# Side-chain changes in a minibinder against a Pleosporales DRBM domain-containing protein

The target is a DRBM domain-containing protein from Pleosporales, possibly just one domain of it, and the binder is an 88-residue minibinder.

Target: MATSRTTPYSQQLKEHCNQQGLPEPTWQDVSDRRGGRTAWSSIAVVNGVAYSARFWYDGAYVEQAREDAAERALATIRPTVNTPTSASHSNYYGHSHGYRS

Starting binder: GPPLSDLSLDETLRRMRALGASKNITAAMIGLWKSAEDDGPDPRFMERNLDAIIADVRAKGSKNAPREIRLLRAFRERLRRIAREQAQ

Predicted complex (target, then binder):
Amino acid sequence: MATSRTTPYSQQLKEHCNQQGLPEPTWQDVSDRRGGRTAWSSIAVVNGVAYSARFWYDGAYVEQAREDAAERALATIRPTVNTPTSASHSNYYGHSHGYRS
Amino acid sequence: GPPLSDLSLDETLRRMRALGASKNITAAMIGLWKSAEDDGPDPRFMERNLDAIIADVRAKGSKNAPREIRLLRAFRERLRRIAREQAQ
């Protein structure tokens, strides 16, 4: 019951990639050195597609930057996994390919 | 009681956590506070990062979002004061 809610987004992303037969995600940590204190963020790269973290963090929190990027990636890759009537399923069964309107 | 912009970092974080703020948001707030203390007068970076946090809270749209945003605005004012004090 607590698995997905307590499981880090980075681990969830790794599991997603494994289930899909994709390489493990990689991380590109980035820094901004304006001023006297470096700020950090991260980019999750999933099958060649880059997903940037939303926020910037202190250097002690680079792992949280990676979690942020993983959350962004998961939100794009699996936008509605909680409903059995997802819009992508309806579009596939509907007629978006065959009709204009 | 005292204005929200006079709250310590710890009390601000405690209230944000009680309202359900994510670990990403509270970690980013800690980073902003440390930057304000060390960097002083680079408010553009602080303002942009804080704008992103507020936008995230609005987009999530929880019942607590108005309270979170009030705290975040007060936090922004506190950061601006810290940065001005460092510049002097």
């Amino acid at each position: 019951m607590a698995t997905s809610r307590t499981t880090p987004y980075s681990q969830q992303l790794k599991e997603h990639c494994n289930q899909q037969g994709l390489p493990e995600p990689t991380w590109q940590d980035v820094s901004d050195r304006r001023g006297g204190r470096t700020a950090w963020s991260s980019i999750a790269v999933v099958n060649g597609v880059a997903y940037s973290a939303r926020f910037w963090y202190d250097g002690a929190y680079v792992e949280q930057a990676r979690e942020d990027a993983a959350e962004r990636a998961l939100a794009t890759i699996r936008p509605t996994v909680n409903t059995p009537t997802s819009a992508s399923h309806s579009n596939y069964y509907g007629h978006s390919h065959g009709y204009r309107s | 009681g005292p204005p929200l912009s006079d709250l310590s970092l710890d009390e601000t974080l405690r209230r944000m956590r009680a309202l359900g703020a994510s670990k990403n948001i509270t970690a980013a707030m800690i980073g902003l506070w440390k930057s304000a203390e060390d960097d002083g007068p680079d408010p553009r970076f602080m303002e942009r990062n804080l704008d992103a946090i507020i936008a995230d809270v609005r987009a999530k749209g929880s019942k607590n979002a108005p309270r979170e945003i009030r705290l975040l605005r007060a936090f922004r004012e506190r950061l601006r004061r810290i940065a001005r004090e460092q510049a002097q």

## The site

The target presents an aromatic loop carrying F55, W56, Y57 and Y61, with R54 and D58 among them. Nearby lie a helix bearing Q64, D68 and E71, and a turn where G35 and G36 sit between R34 and R37.

In the starting binder, helix 2 lays N24, I25, A27, A28 and I30 against the target's aromatic rings, and its K34 pairs with target D58. The following binder loop reaches target G36 and R37, while helix 3 covers target R54, F55 and W56.

Every structure and binding outcome here comes from computational prediction rather than measurement. Each variant is made from, and compared with, the best design so far, called the baseline.

## I30L

Introduced into this binder, I30L is a predicted setback for binding. Both side chains rest against target Y61 from helix 2, but in the variant binder A27 loses its contact with that ring, while binder S35 gains one with target R37. Moving the side chain's branch point may disturb the fit around Y61. The starting design remains the baseline.

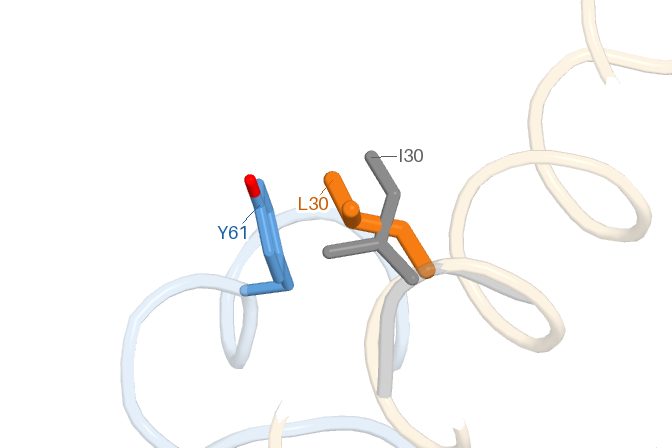
I30L beside target Y61, with the old side chain in gray, the new one in orange and the target in blue. Throughout, dashed lines are the polar contacts of just the one model drawn; the text counts only contacts that most of the models share.

## N24S

For N24S, the model expects binding to rise. The asparagine, on helix 2, lies against target F55 and D68 and hydrogen-bonds to Q64 and E71. Serine keeps the F55 contact and the Q64 bond, and trades the acidic partners for packing and a hydrogen bond with target Y57. Binder D39 also loses contact with target G36.

A smaller polar side chain probably fits more easily between the target's rings and its helix. N24S joins the baseline.

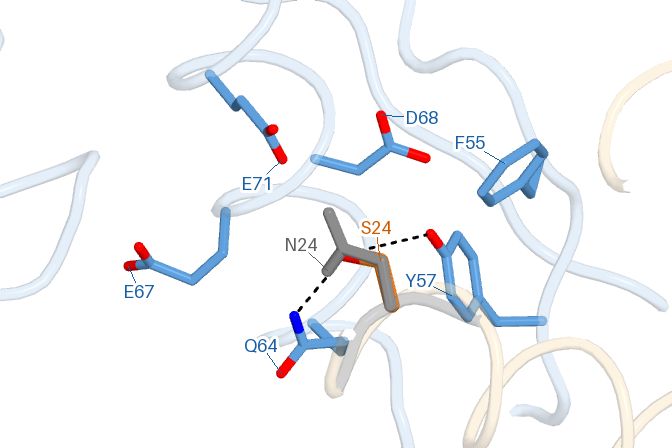
N24S among target F55, Y57, Q64, E67, D68 and E71.

## K23E

The binder with K23E is predicted to be comparable to the baseline. Lysine and glutamate alike only graze target Q64 from helix 2, which may be why reversing the charge matters so little. Binder D39 regains its contact with target G36, to no evident benefit. K23 stays.

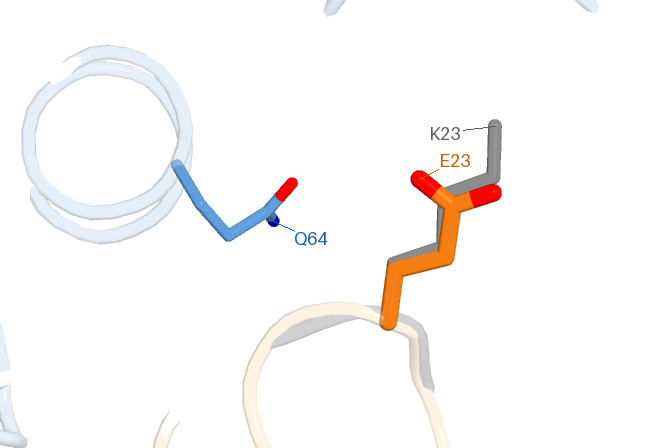
K23E next to target Q64.

## S24D

For S24D, computed binding to the target is far lower. Aspartate still touches target F55 and Y57 and gains a salt bridge with R54, but serine's hydrogen bonds to Y57 and Q64 disappear. The new carboxylate also sits close to target D68 and E71, and elsewhere binder R48 comes near the similarly charged target R34.

Repulsion and lost hydrogen bonds plausibly outweigh the salt bridge, so judge a charge by all its neighbors. S24 stays.

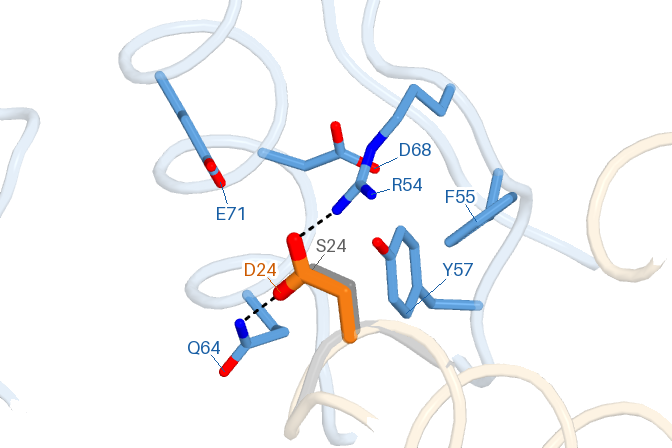
S24D among target R54, F55, Y57, Q64, D68 and E71, with the old binder laid onto the new pose.

## S35I

S35I is a setback for predicted binding. Serine on helix 2 scarcely reaches target R37, whereas isoleucine settles against it. That added contact does not explain the loss, though a branched hydrocarbon may be a poor match for such polar surroundings. The change is dropped.

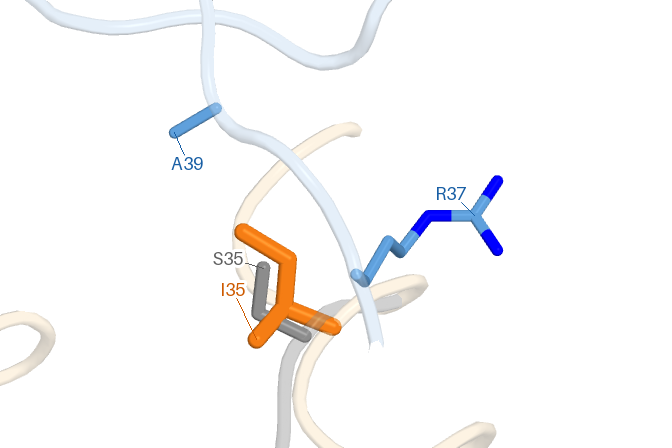
S35I with target R37 and A39.

## K34E

With K34E, the model expects binding to fall. The helix 2 lysine touches target R37 and D58, forming a salt bridge with D58. Glutamate bridges to R37 instead and brings its negative charge close to D58. Either charge finds a partner here, but the result suggests that an acid beside D58 costs more than the new pairing returns. K34 stays.

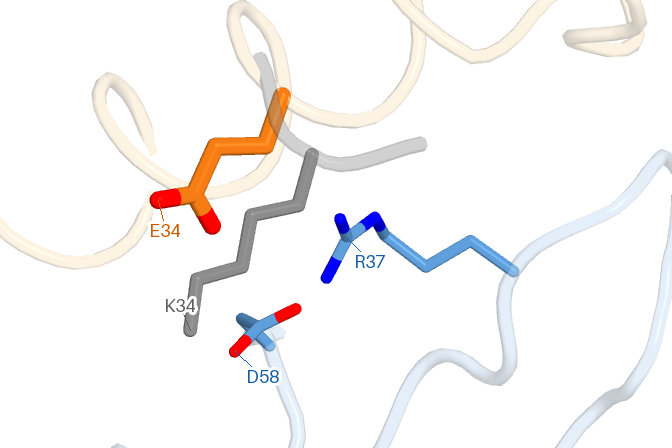
K34E with target R37 and D58.

## S24Y

The binder with S24Y is a weaker predicted hit than the baseline. Tyrosine spreads across target Y9, F55, Q64, E67 and D68, and binder K23 now leans on target Q64. However, serine's contact with target Y57 and its hydrogen bonds are gone. Broader contact apparently cannot replace the close polar fit of a small residue, and the baseline keeps serine.

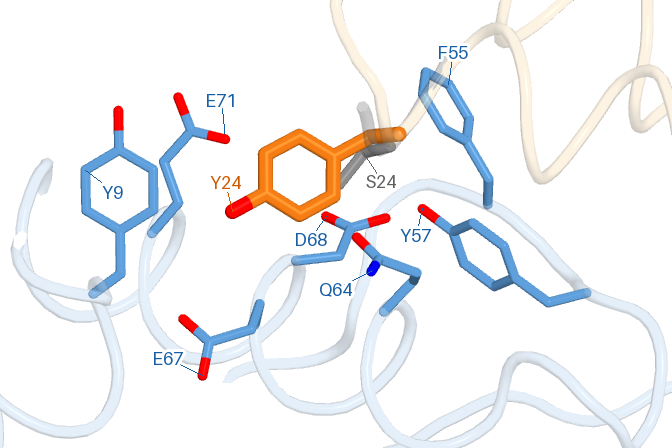
S24Y among target Y9, F55, Y57, Q64, E67, D68 and E71.

## F45V

For F45V, modelled binding to the target is steady. Phenylalanine on helix 3 rests on target A39 and W56, while the shorter valine gives up both and only brushes target D32 and R34. The ring's packing therefore seems to contribute less than its size suggests. The change is not adopted.

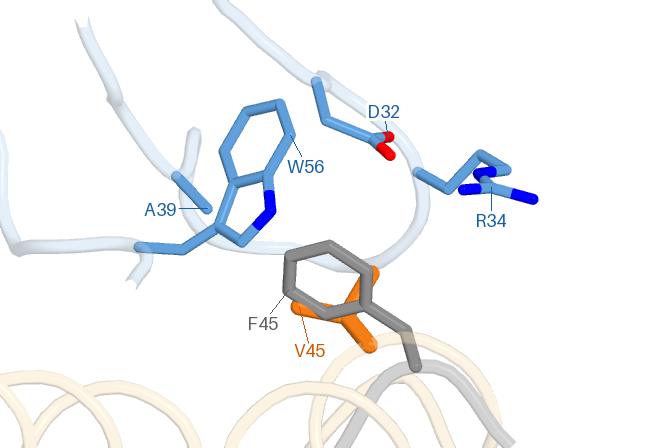
F45V with target D32, R34, A39 and W56.

## S24E

Introduced into the baseline, S24E is a large setback for predicted binding. Glutamate contacts target F55, Y57, Q64 and D68 without making serine's hydrogen bonds, and binder K34 loses its packing against target D58.

As with aspartate, the likely problem is a carboxylate confined between aromatic rings and an acidic helix. Both acids fare worse than the bulkier tyrosine, which points to charge as well as size. S24 stays.

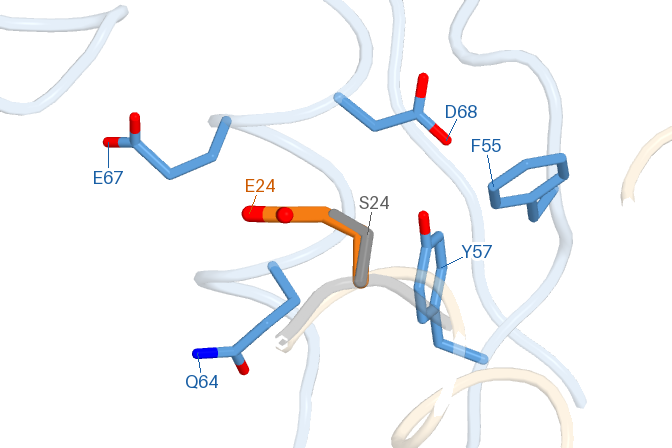
S24E among target F55, Y57, Q64, E67 and D68.

## A28F

For A28F, the model expects binding to fall sharply. Alanine's methyl group sits against target F55 and Y57, where helix 2 meets the aromatic loop. The variant cannot be placed reliably on the target, so its contacts are unknown. A reasonable inference is that there is no room for a phenyl ring. A28 stays.

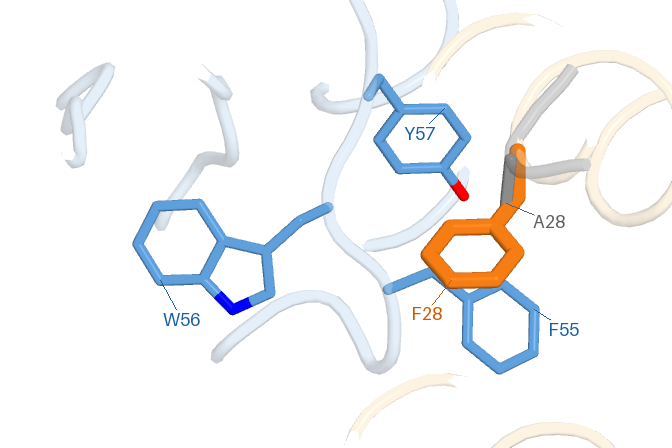
A28F near target F55, W56 and Y57, with the variant laid onto the earlier design's pose.

## K34Y

The binder with K34Y is predicted to roughly match the baseline. Tyrosine maintains lysine's packing against target R37 and D58 but cannot form the salt bridge. That bridge thus appears replaceable, and the loss with K34E more likely reflects the added negative charge than the missing positive one. The baseline keeps lysine.

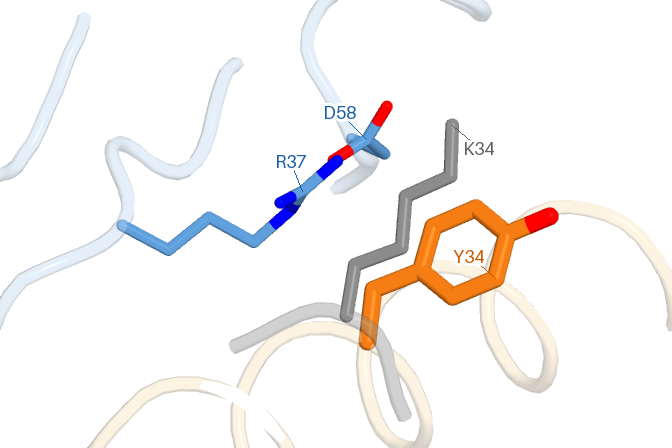
K34Y with target R37 and D58.

## G40D

For G40D, computed binding to the target is higher. Glycine, in the binder loop between helices 2 and 3, makes only glancing contact with target G35 and G36. Aspartate lies against G35, and its backbone hydrogen-bonds to the backbone of G36.

Other contacts shift as well. Binder D38 gains contact with target G36 and loses its salt bridge to R37, binder F45 reaches target R34, and binder S24 packs against target D68 in place of Y57.

Because the new hydrogen bond joins main chains, the benefit may come from loop shape more than charge: replacing a flexible glycine could favor a conformation that matches the target's turn. G40D joins N24S in the baseline.

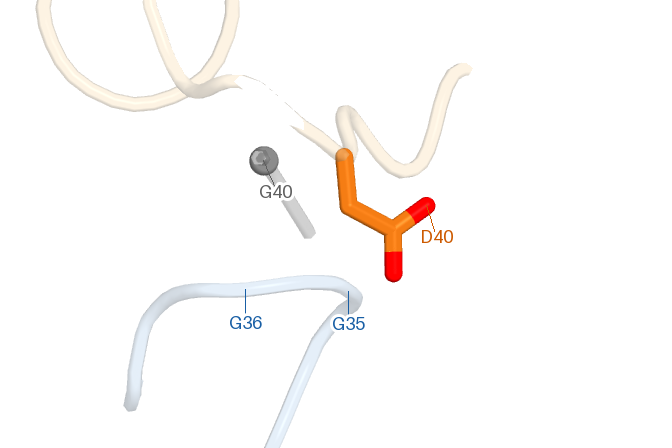
G40D beside target G35 and G36.

## R73E

R73E is a neutral change for predicted binding. The position lies on helix 4, where neither arginine nor glutamate makes lasting contact with the target, so the interface presumably feels little of the charge reversal. R73 stays.

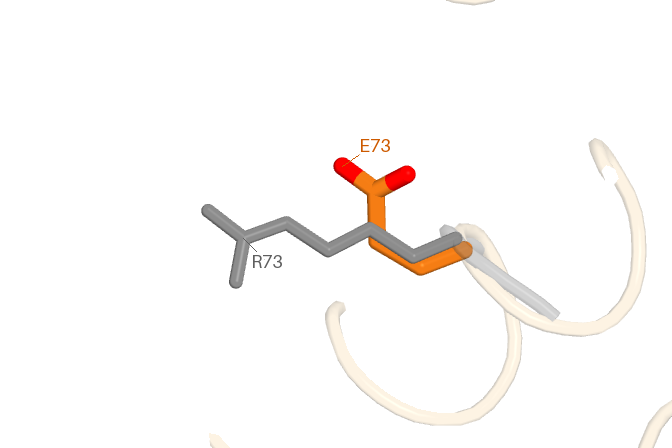
R73E, with no target residue close enough to be drawn.

## I25V

With I25V, the model expects binding to hold. Both residues press against target F55 from helix 2. Valine is one carbon smaller but still branched and hydrophobic, which seems enough to serve this contact. The baseline keeps isoleucine.

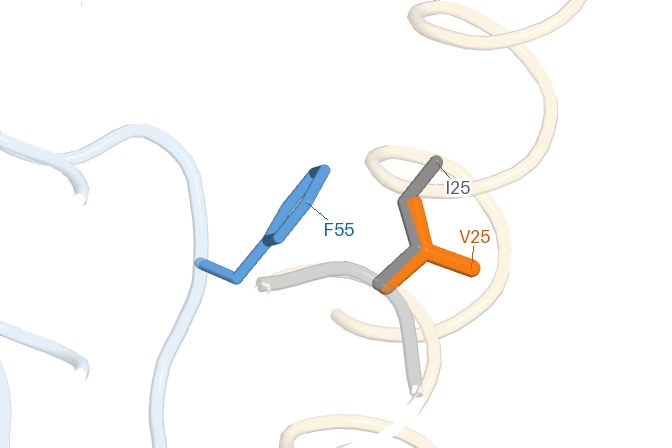
I25V against target F55.

## A55Y

The binder with A55Y is a comparable predicted hit to the baseline. Although its helix 3 neighbors A52 and D56 touch the target, position 55 forms no persistent contact as either alanine or tyrosine. The ring probably has room but no firm partner. The change is not carried forward.

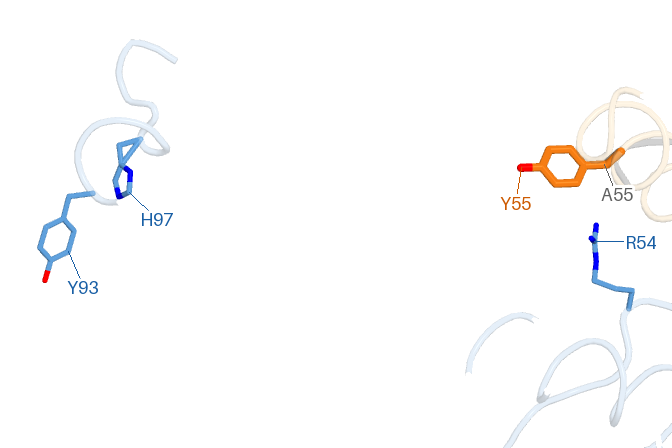
A55Y with target R54, Y93 and H97.

## F45Y

For F45Y, predicted binding to the target is steady. In the current baseline, this helix 3 phenylalanine touches target R34, A39 and W56, and tyrosine does the same. Its hydroxyl adds no evident interaction. Together with F45V, this suggests a tolerant position. F45 stays.

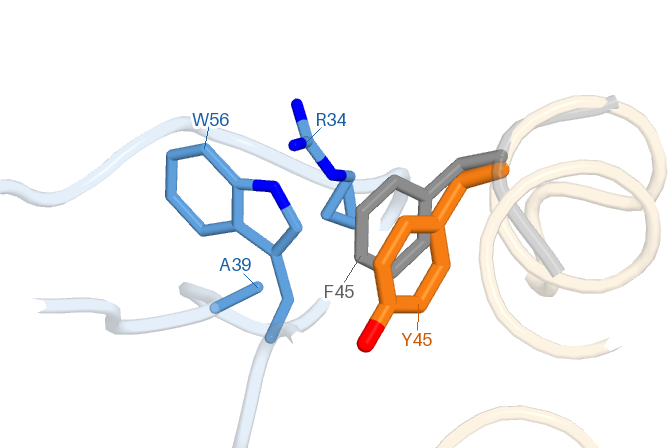
F45Y with target R34, A39 and W56.

## The resulting design: N24S and G40D

The best design overall carries N24S and G40D. Its predicted binding is far better than that of the starting binder, and its interface is modelled with confidence.

Final binder: GPPLSDLSLDETLRRMRALGASKSITAAMIGLWKSAEDDDPDPRFMERNLDAIIADVRAKGSKNAPREIRLLRAFRERLRRIAREQAQ

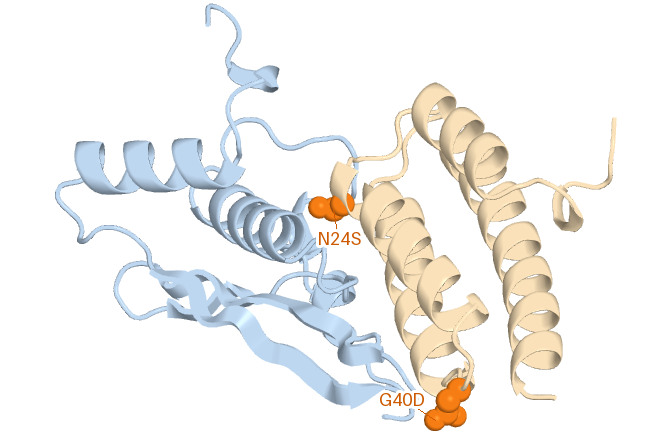
The whole final complex, with the target in pale blue, the binder in pale orange and the side chains changed by N24S and G40D as orange spheres.

## What this target wants from a binder

The predictions favor a close fit around the target's aromatic loop. Binder S24, I25, A28, A52, I53 and D56 surround target F55, while binder A27 and A28 meet Y57, and A27 and I30 meet Y61. On helix 3, N49 hydrogen-bonds to the backbone of target W56 and D56 pairs with target R54, although no variant tests either contribution.

Helix 2 shows the strongest preferences. Binder position 24 does best with a small, uncharged hydrogen-bonding residue, serine, and position 28 favors alanine over a bulky ring. Isoleucine is preferred to leucine at 30, and serine to isoleucine at 35. Position 25 accepts isoleucine or valine, and 34 accepts lysine or tyrosine lying against target R37 and D58.

In the binder loop, the predictions favor aspartate over glycine at 40, with a backbone hydrogen bond to target G36. Binder position 45 tolerates phenylalanine, tyrosine or valine, and the changes tried at 23, 55 and 73 make little difference.

Above all, the predictions argue against an acid at binder position 24, near target D68 and E71, and against a large ring at binder position 28. Less severely, they disfavor tyrosine at 24 and glutamate at 34, beside target D58.